User: The target is a response regulator from Cyanophyceae.
Target sequence: MILILENDPAFRKSLTTWLVLEGFSVQAAGDGITGLQLIQSQHPDAVICDLDLPKLNGLDVLKALRQNASVADTAFLLMSSNPNDKMRCQAQKLGANGFLEKRRMWNQLSLILKSCLSNQS
Starting minibinder: SLIRRLRRRIQRKLAKVSTHEDKLRVIDRFFRQALREAPRGELPRVRLFKKVVEKMINYEFSN

Folding the sequences together gives this model.
């Protein structure tokens, strides 16, 4: 199961639809607090999380996930509309498994699928 | 699956062109053929996949 954390309803729906068409089970949430609750209760195989997330931003979700022993090894991909090298470095230091450009998600499809499949195998 | 095979094929074709207009032309041509060839029961899924690919490409070229 893939969990998407994304505030923008249009992008959330498009990414959800894409992954469902690829054969994944998908859940989604619009904020970081609901996101953490779903991580804890559902134990997703991977999380794809927007950096700009209300209530608890994507870096804070990642920190909380990595500090919780029951889910600390969950695959976690951050995404951003306007990434920079500082964001990528910070994401890596916090233990993100990848960092995606939302404007280039189509070009990064294989990376997303590799992360999801490696956690299932 | 059919969607995974279509994704691989469309990704290869999209990598060969760079402009938004050319990518939309590639998508239109590719899915016109895919809808002719797909099993009848898969047509709704193929149509939905085309829409998703279009939205992702439009998002790529938006600012």
């Amino acid at each position: 199961m893939i969990l998407i954390l994304e505030n923008d309803p249009a992008f959330r729906k498009s990414l959800t639809t894409w992954l469902v068409l690829e054969g994944f089970s998908v859940q989604a949430a619009g904020d970081g607090i609901t996101g953490l609750q779903l991580i804890q209760s559902q134990h997703p195989d991977a999380v794809i999380c927007d950096l700009d997330l209300p209530k608890l931003n994507g870096l804070d979700v990642l920190k909380a996930l990595r500090q919780n022993a029951s889910v600390a090894d969950t695959a976690f991909l951050l995404m951003s509309s306007n990434p920079n090298d500082k964001m990528r470095c910070q994401a890596q230091k916090l233990g993100a498994n990848g960092f995606l450009e939302k404007r280039r998600m189509w070009n990064q499809l294989s990376l997303i699928l590799k992360s999801c499949l490696s956690n299932q195998s | 699956s059919l969607i995974r095979r279509l994704r691989r094929r469309i990704q290869r074709k999209l990598a060969k062109v760079s402009t938004h207009e050319d990518k939309l032309r590639v998508i239109d041509r590719f899915f016109r053929q895919a809808l002719r060839e797909a099993p009848r029961g898969e047509l709704p899924r193929v149509r939905l996949f085309k829409k998703v690919v279009e939205k992702m490409i439009n998002y790529e070229f938006s600012n």

Reply: The structures and binding outcomes discussed here are computed predictions, not measurements.

User: What does F49Y do to the binder?

Reply: F49Y is predicted to weaken binding. F49, in helix 3, rests against target L21 and W106. Tyrosine keeps L21 but trades W106 for W18, perhaps because its hydroxyl fits poorly on this nonpolar patch. The starting design remains the parent.

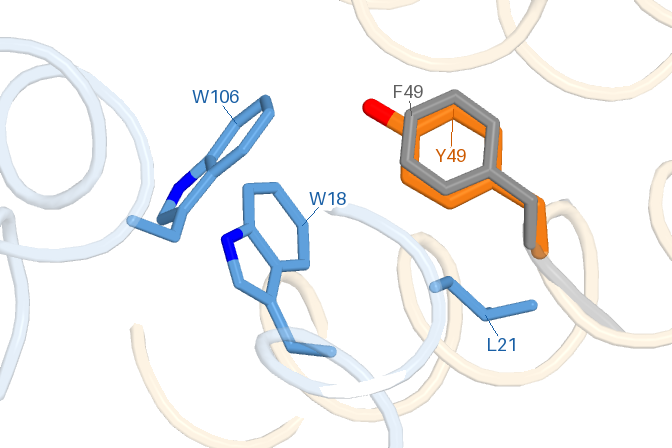
F49Y, with the old side chain in gray, the new one in orange, and target W18, L21 and W106 in blue. Throughout, dashed lines are the polar contacts of just the one model drawn; some don't hold up in repeat predictions, and the text doesn't count them.

User: What about Q11H, in helix 1?

Reply: It is expected to hurt. Glutamine lies against target W106 and hydrogen bonds to its backbone. A rigid histidine ring may not reproduce that geometry, though the mutant cannot be placed reliably enough to tell.

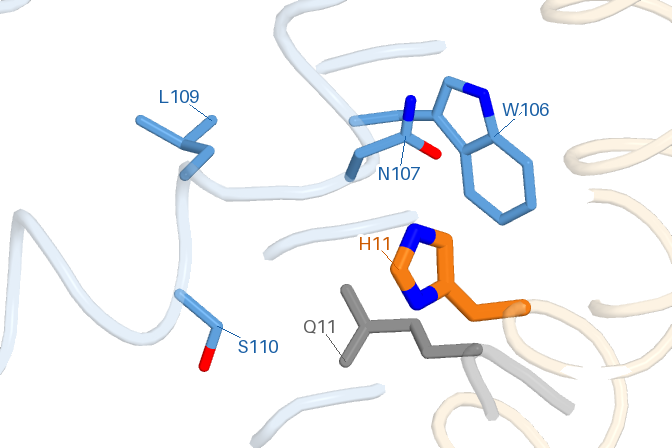
Q11H beside target W106, N107, L109 and S110.

User: And N63Q?

Reply: This mutant is predicted to bind more tightly and becomes the parent. At the binder's C-terminal tip, both asparagine and the longer glutamine only graze target R103, so the contacts do not explain the gain.

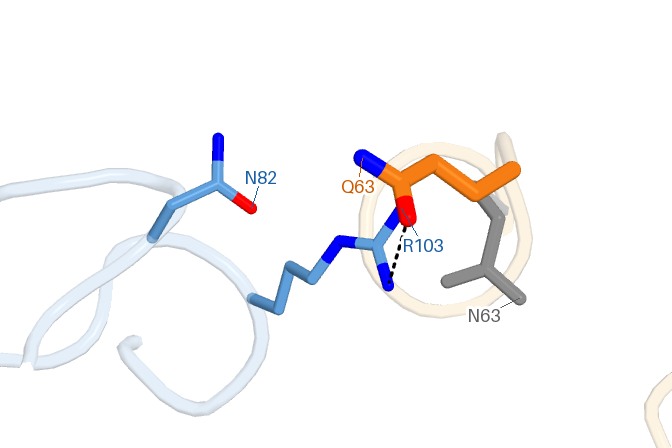
N63Q with target N82 and R103.

User: How does V52L+Y59D fare?

Reply: The pair is predicted to weaken binding greatly. In the parent's helix 3, V52 sits against target T17 and W18, while Y59 meets target F11, K102 and R103 and hydrogen bonds to S81. Leucine may crowd the first site, and a short, charged aspartate may leave the second uncovered. The mutant's placement is uncertain, and neither mutation can be blamed alone.

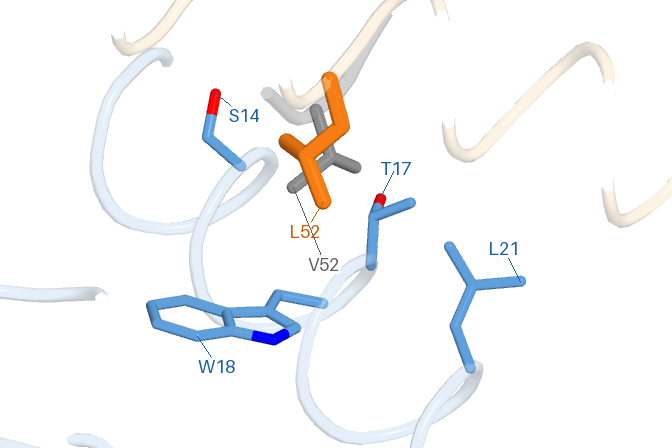
V52L among target S14, T17, W18 and L21.

User: What happens with R4M+Y59F?

Reply: Much weaker binding is predicted. Binder R4, in helix 1, forms a salt bridge with target E22 and a hydrogen bond to its backbone, whereas neutral methionine only brushes E22 and K114. Binder F59 keeps target F11 but loses K102, R103 and the bond to S81. Binder F49 also shifts from target W106 to W18, and binder I57 gains contact with W106. Either mutation could be responsible.

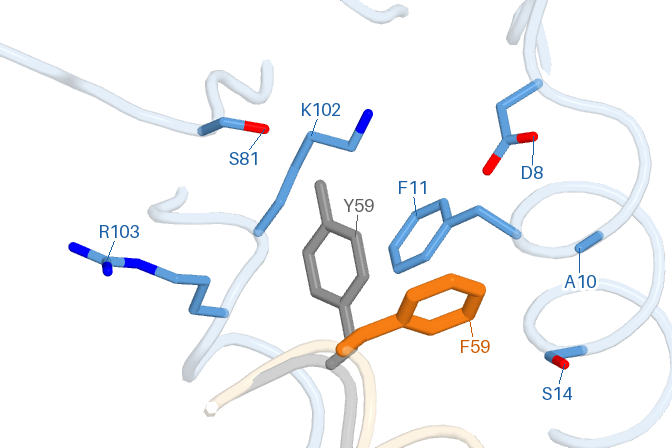
Y59F with target residues including F11, S81, K102 and R103.

User: What does R7P do?

Reply: It is expected to hurt badly. Binder R7 lies along target W18 and W106, forms a salt bridge with E22 and hydrogen bonds to S110. The mutant has no dependable modelled position, but proline lacks arginine's reach and charge, and probably disrupts helix 1 too.

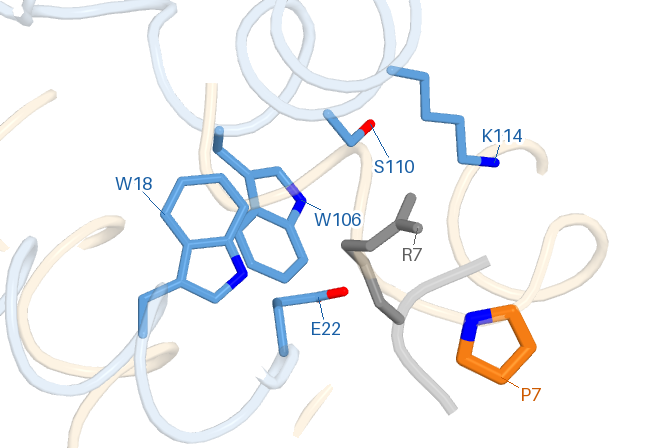
R7P laid onto the parent's pose, with target W18, E22, W106, S110 and K114.

User: How about Q11F?

Reply: Q11F is predicted to bind more weakly than the parent. The ring touches target W18, W106 and N107, but cannot make glutamine's hydrogen bond to the W106 backbone. Binder R7 and I10 lose their packing against W106, and R7 against target E22 as well. Together with Q11H, this suggests that a slim, polar side chain fits here better than a ring.

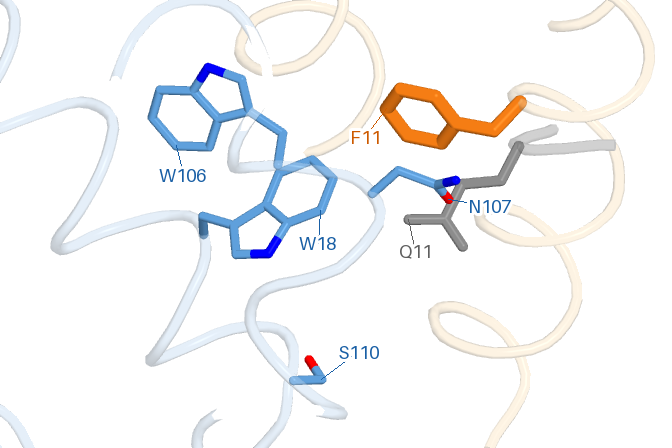
Binder mutation Q11F with target W18, W106, N107 and S110.

User: And I3A+L48A?

Reply: A large loss of binding is predicted. Binder I3 and L48 reach target L21 from helices 1 and 3, and L48 also meets target T17. Two alanines probably remove too much hydrophobic cover, although the new contacts are unclear and the two effects cannot be separated.

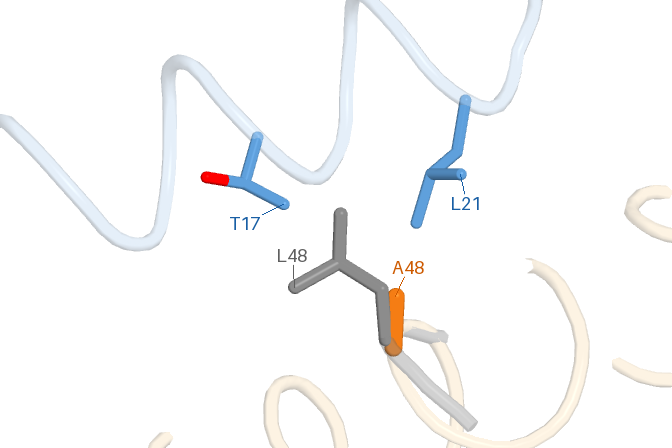
L48A next to target T17 and L21.

User: What is the effect of E60D?

Reply: It is expected to hurt considerably. Binder E60, late in helix 3, has only a glancing contact with target R103. Aspartate keeps the charge but is shorter and less favorable in helices, which may matter. The mutant cannot be positioned with confidence, and so faint a contact hardly explains so large a drop.

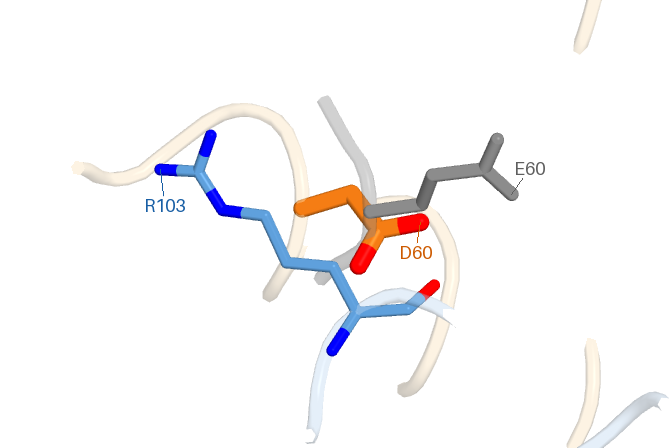
E60D near target R103.

User: What about I3V?

Reply: I3V is predicted to weaken binding. Both side chains touch target L21, so no lost contact accounts for it. Valine, one carbon smaller, may simply cover that leucine less well.

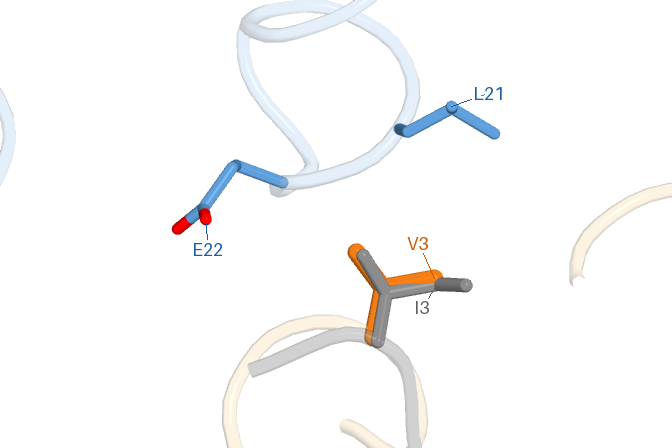
I3V beside target L21 and E22.

User: How does M56F fare?

Reply: M56F is predicted to strengthen binding greatly, and it joins N63Q in the parent. From helix 3, methionine contacts target S14, L15, W18 and W106. Phenylalanine keeps the first three and exchanges W106 for target F11. Its broad, rigid ring plausibly fills the space between the target's aromatic F11 and W18 better than a flexible chain does.

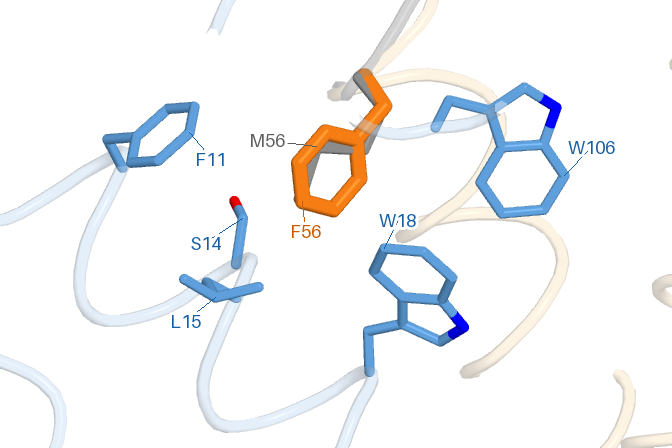
M56F among target F11, S14, L15, W18 and W106.

User: What happens with F56I+E60D?

Reply: This mutant is predicted to bind far more weakly. Isoleucine removes the ring that meets target F11, S14, L15 and W18, and aspartate shortens the side chain near target R103. The resulting arrangement is uncertain. Since E60D alone is already expected to hurt, the share due to F56I is unknown.

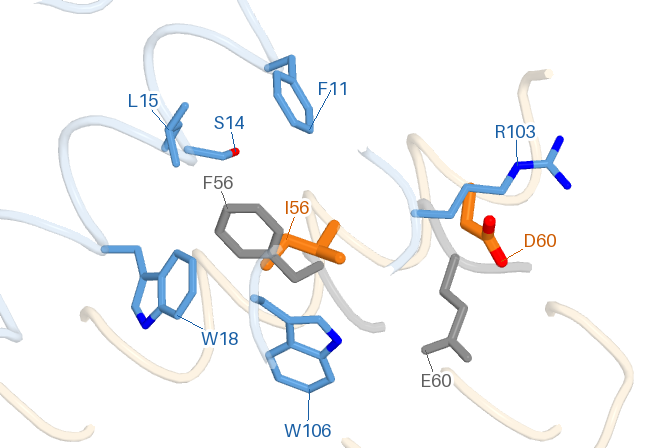
F56I+E60D with target F11, S14, L15, W18, R103 and W106.

User: And F49Y on the current parent?

Reply: Here it is expected to hurt a great deal. Tyrosine again swaps target W106 for W18 while keeping L21. Binder R7 and I10 also come away from W106, and binder R4 loses packing on target E22 and nears the like-charged K114. New contacts between binder Q11 and target N107 apparently do not compensate. One hydroxyl seems enough to unsettle the neighboring helix.

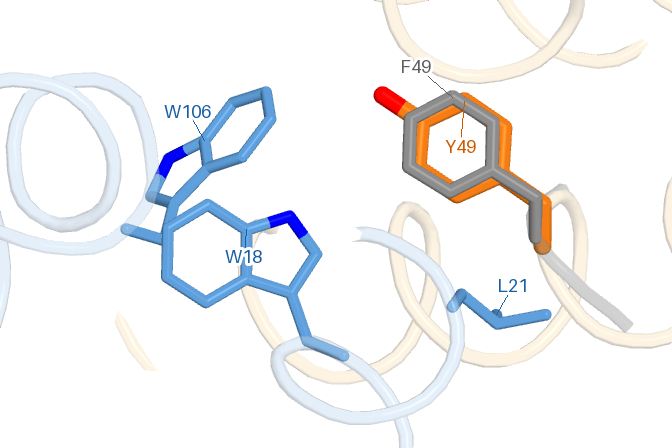
F49Y with target W18, L21 and W106.

User: What does R45M+V52M do?

Reply: It is predicted to weaken binding sharply. Binder R45, in helix 3, leans on target L21 and hydrogen bonds to its backbone, a bond methionine's side chain cannot make. At binder position 52, methionine may be too long for the space by target T17 and W18. With two mutations and no trustworthy geometry, the cause stays open.

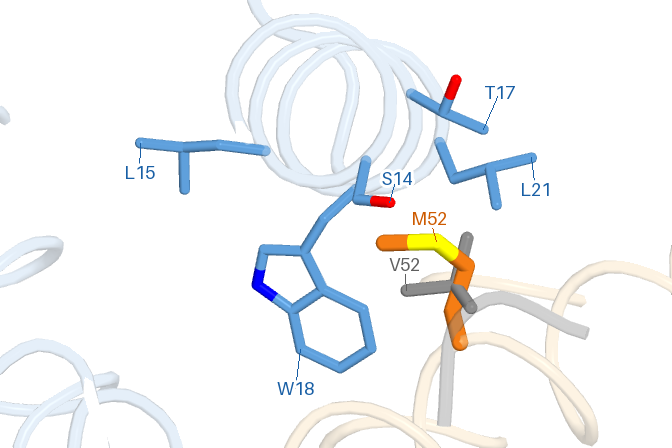
V52M among target S14, L15, T17, W18 and L21.

User: How about F56L?

Reply: Binding is predicted to be much weaker. Leucine retains target F11, S14 and W18, but loses L15 and picks up W106. Binder R7 and F49 lose W106, while binder R4 and R7 approach the positively charged target K114. This single mutation suggests that hydrophobicity is not enough at 56, and that the ring's size and shape matter.

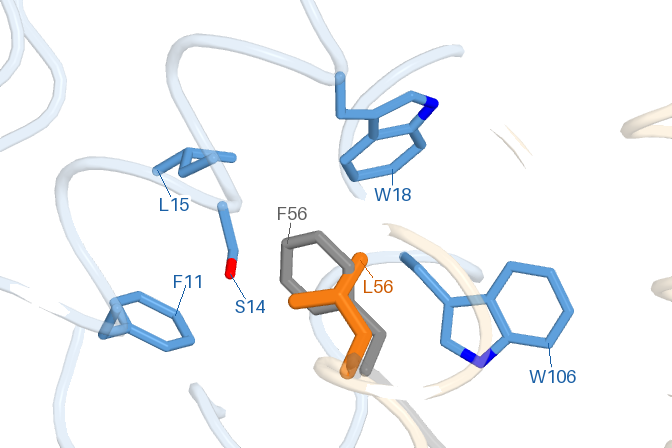
F56L with target F11, S14, L15, W18 and W106.

User: And I10L+Y59M?

Reply: The pair is expected to help, and both mutations pass into the parent. In helix 1, L10 touches target W106 as isoleucine does. Binder M59 gives up the hydrogen bond to target S81 but keeps F11, K102 and R103. That bond therefore looks dispensable, and reaching all three residues may matter more, though neither mutation can be credited alone.

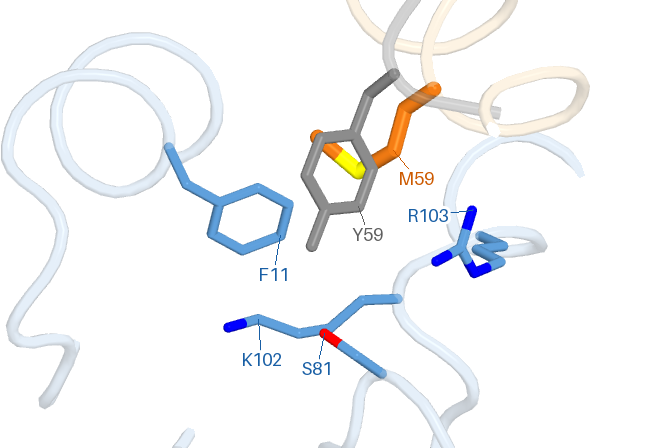
Y59M with target F11, S81, K102 and R103.

User: What is the effect of V53L?

Reply: V53L is predicted to bind far more weakly. Valine, in helix 3, touches target W106, and leucine adds W18. Binder Q11 gains hydrogen bonds to target N107, but binder R7 loses W106, and binder R4 loses its salt bridge to target E22 and approaches K114. The extra bulk seems to push helix 1 out of position.

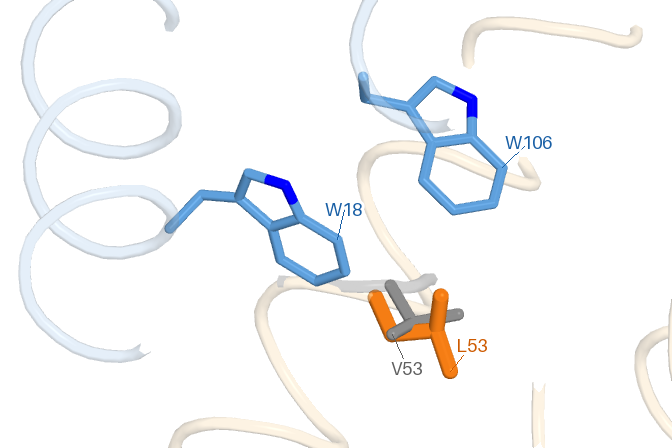
V53L beside target W18 and W106.

User: What about L48T+E60D?

Reply: It is expected to hurt severely. The smaller, more polar threonine keeps target L21 but loses T17. Binder E60 only skims target R103 and N107, whereas D60 makes a backbone-to-backbone hydrogen bond with R103. Binder M59 also loses target K102. E60D is unfavorable alone on an earlier parent, so the cost of L48T is unclear.

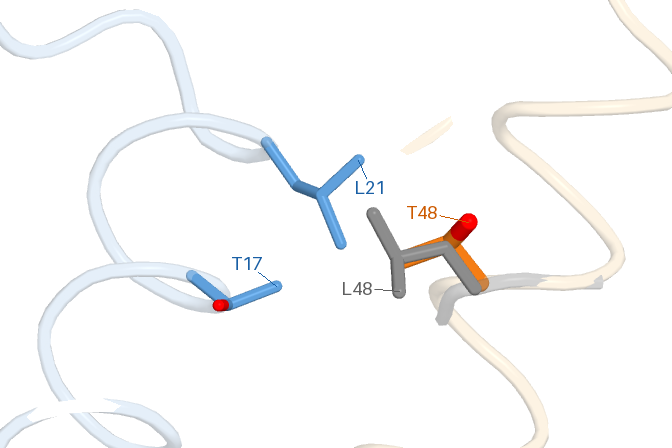
L48T next to target T17 and L21.

User: Which design is best overall, and what does this target want from a binder?

Reply: The best is I10L+M56F+Y59M+N63Q, predicted to bind far more tightly than the start, with a confidently modelled interface.
Its sequence: SLIRRLRRRLQRKLAKVSTHEDKLRVIDRFFRQALREAPRGELPRVRLFKKVVEKFINMEFSQ

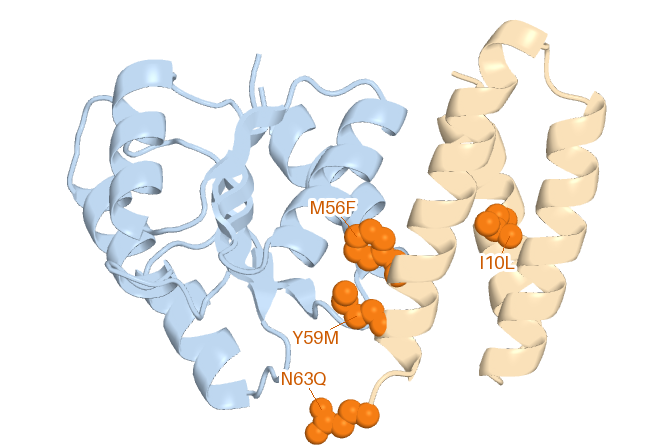
The whole final complex, with the target in pale blue, the binder in pale orange and the side chains that differ from the start as orange spheres.

The predictions favor hydrophobic cover over target W18, L21 and W106. The clearest gain is phenylalanine at binder position 56, which meets target F11, S14, L15, W18 and M105. Binder L10, L14, F49, V53 and I57 surround target W106, while binder I3, L48 and F49 cover target L21. Compact binder V52 fits against target T17 and W18, and methionine at 59 spans target F11, K102 and R103.

Around that core, they favor binder R4 and R7 pairing with target E22, and binder Q11 and R45 bonding to the target backbone at W106 and L21. They prefer glutamate to aspartate at 60, despite its sparse contacts. They disfavor valine at 3, proline at 7, rings at 11, tyrosine at 49, and leucine at 53 or 56. Shrinking 48, enlarging 52 and removing the arginine at 4 or 45 also look unfavorable, though that evidence comes only from double mutants.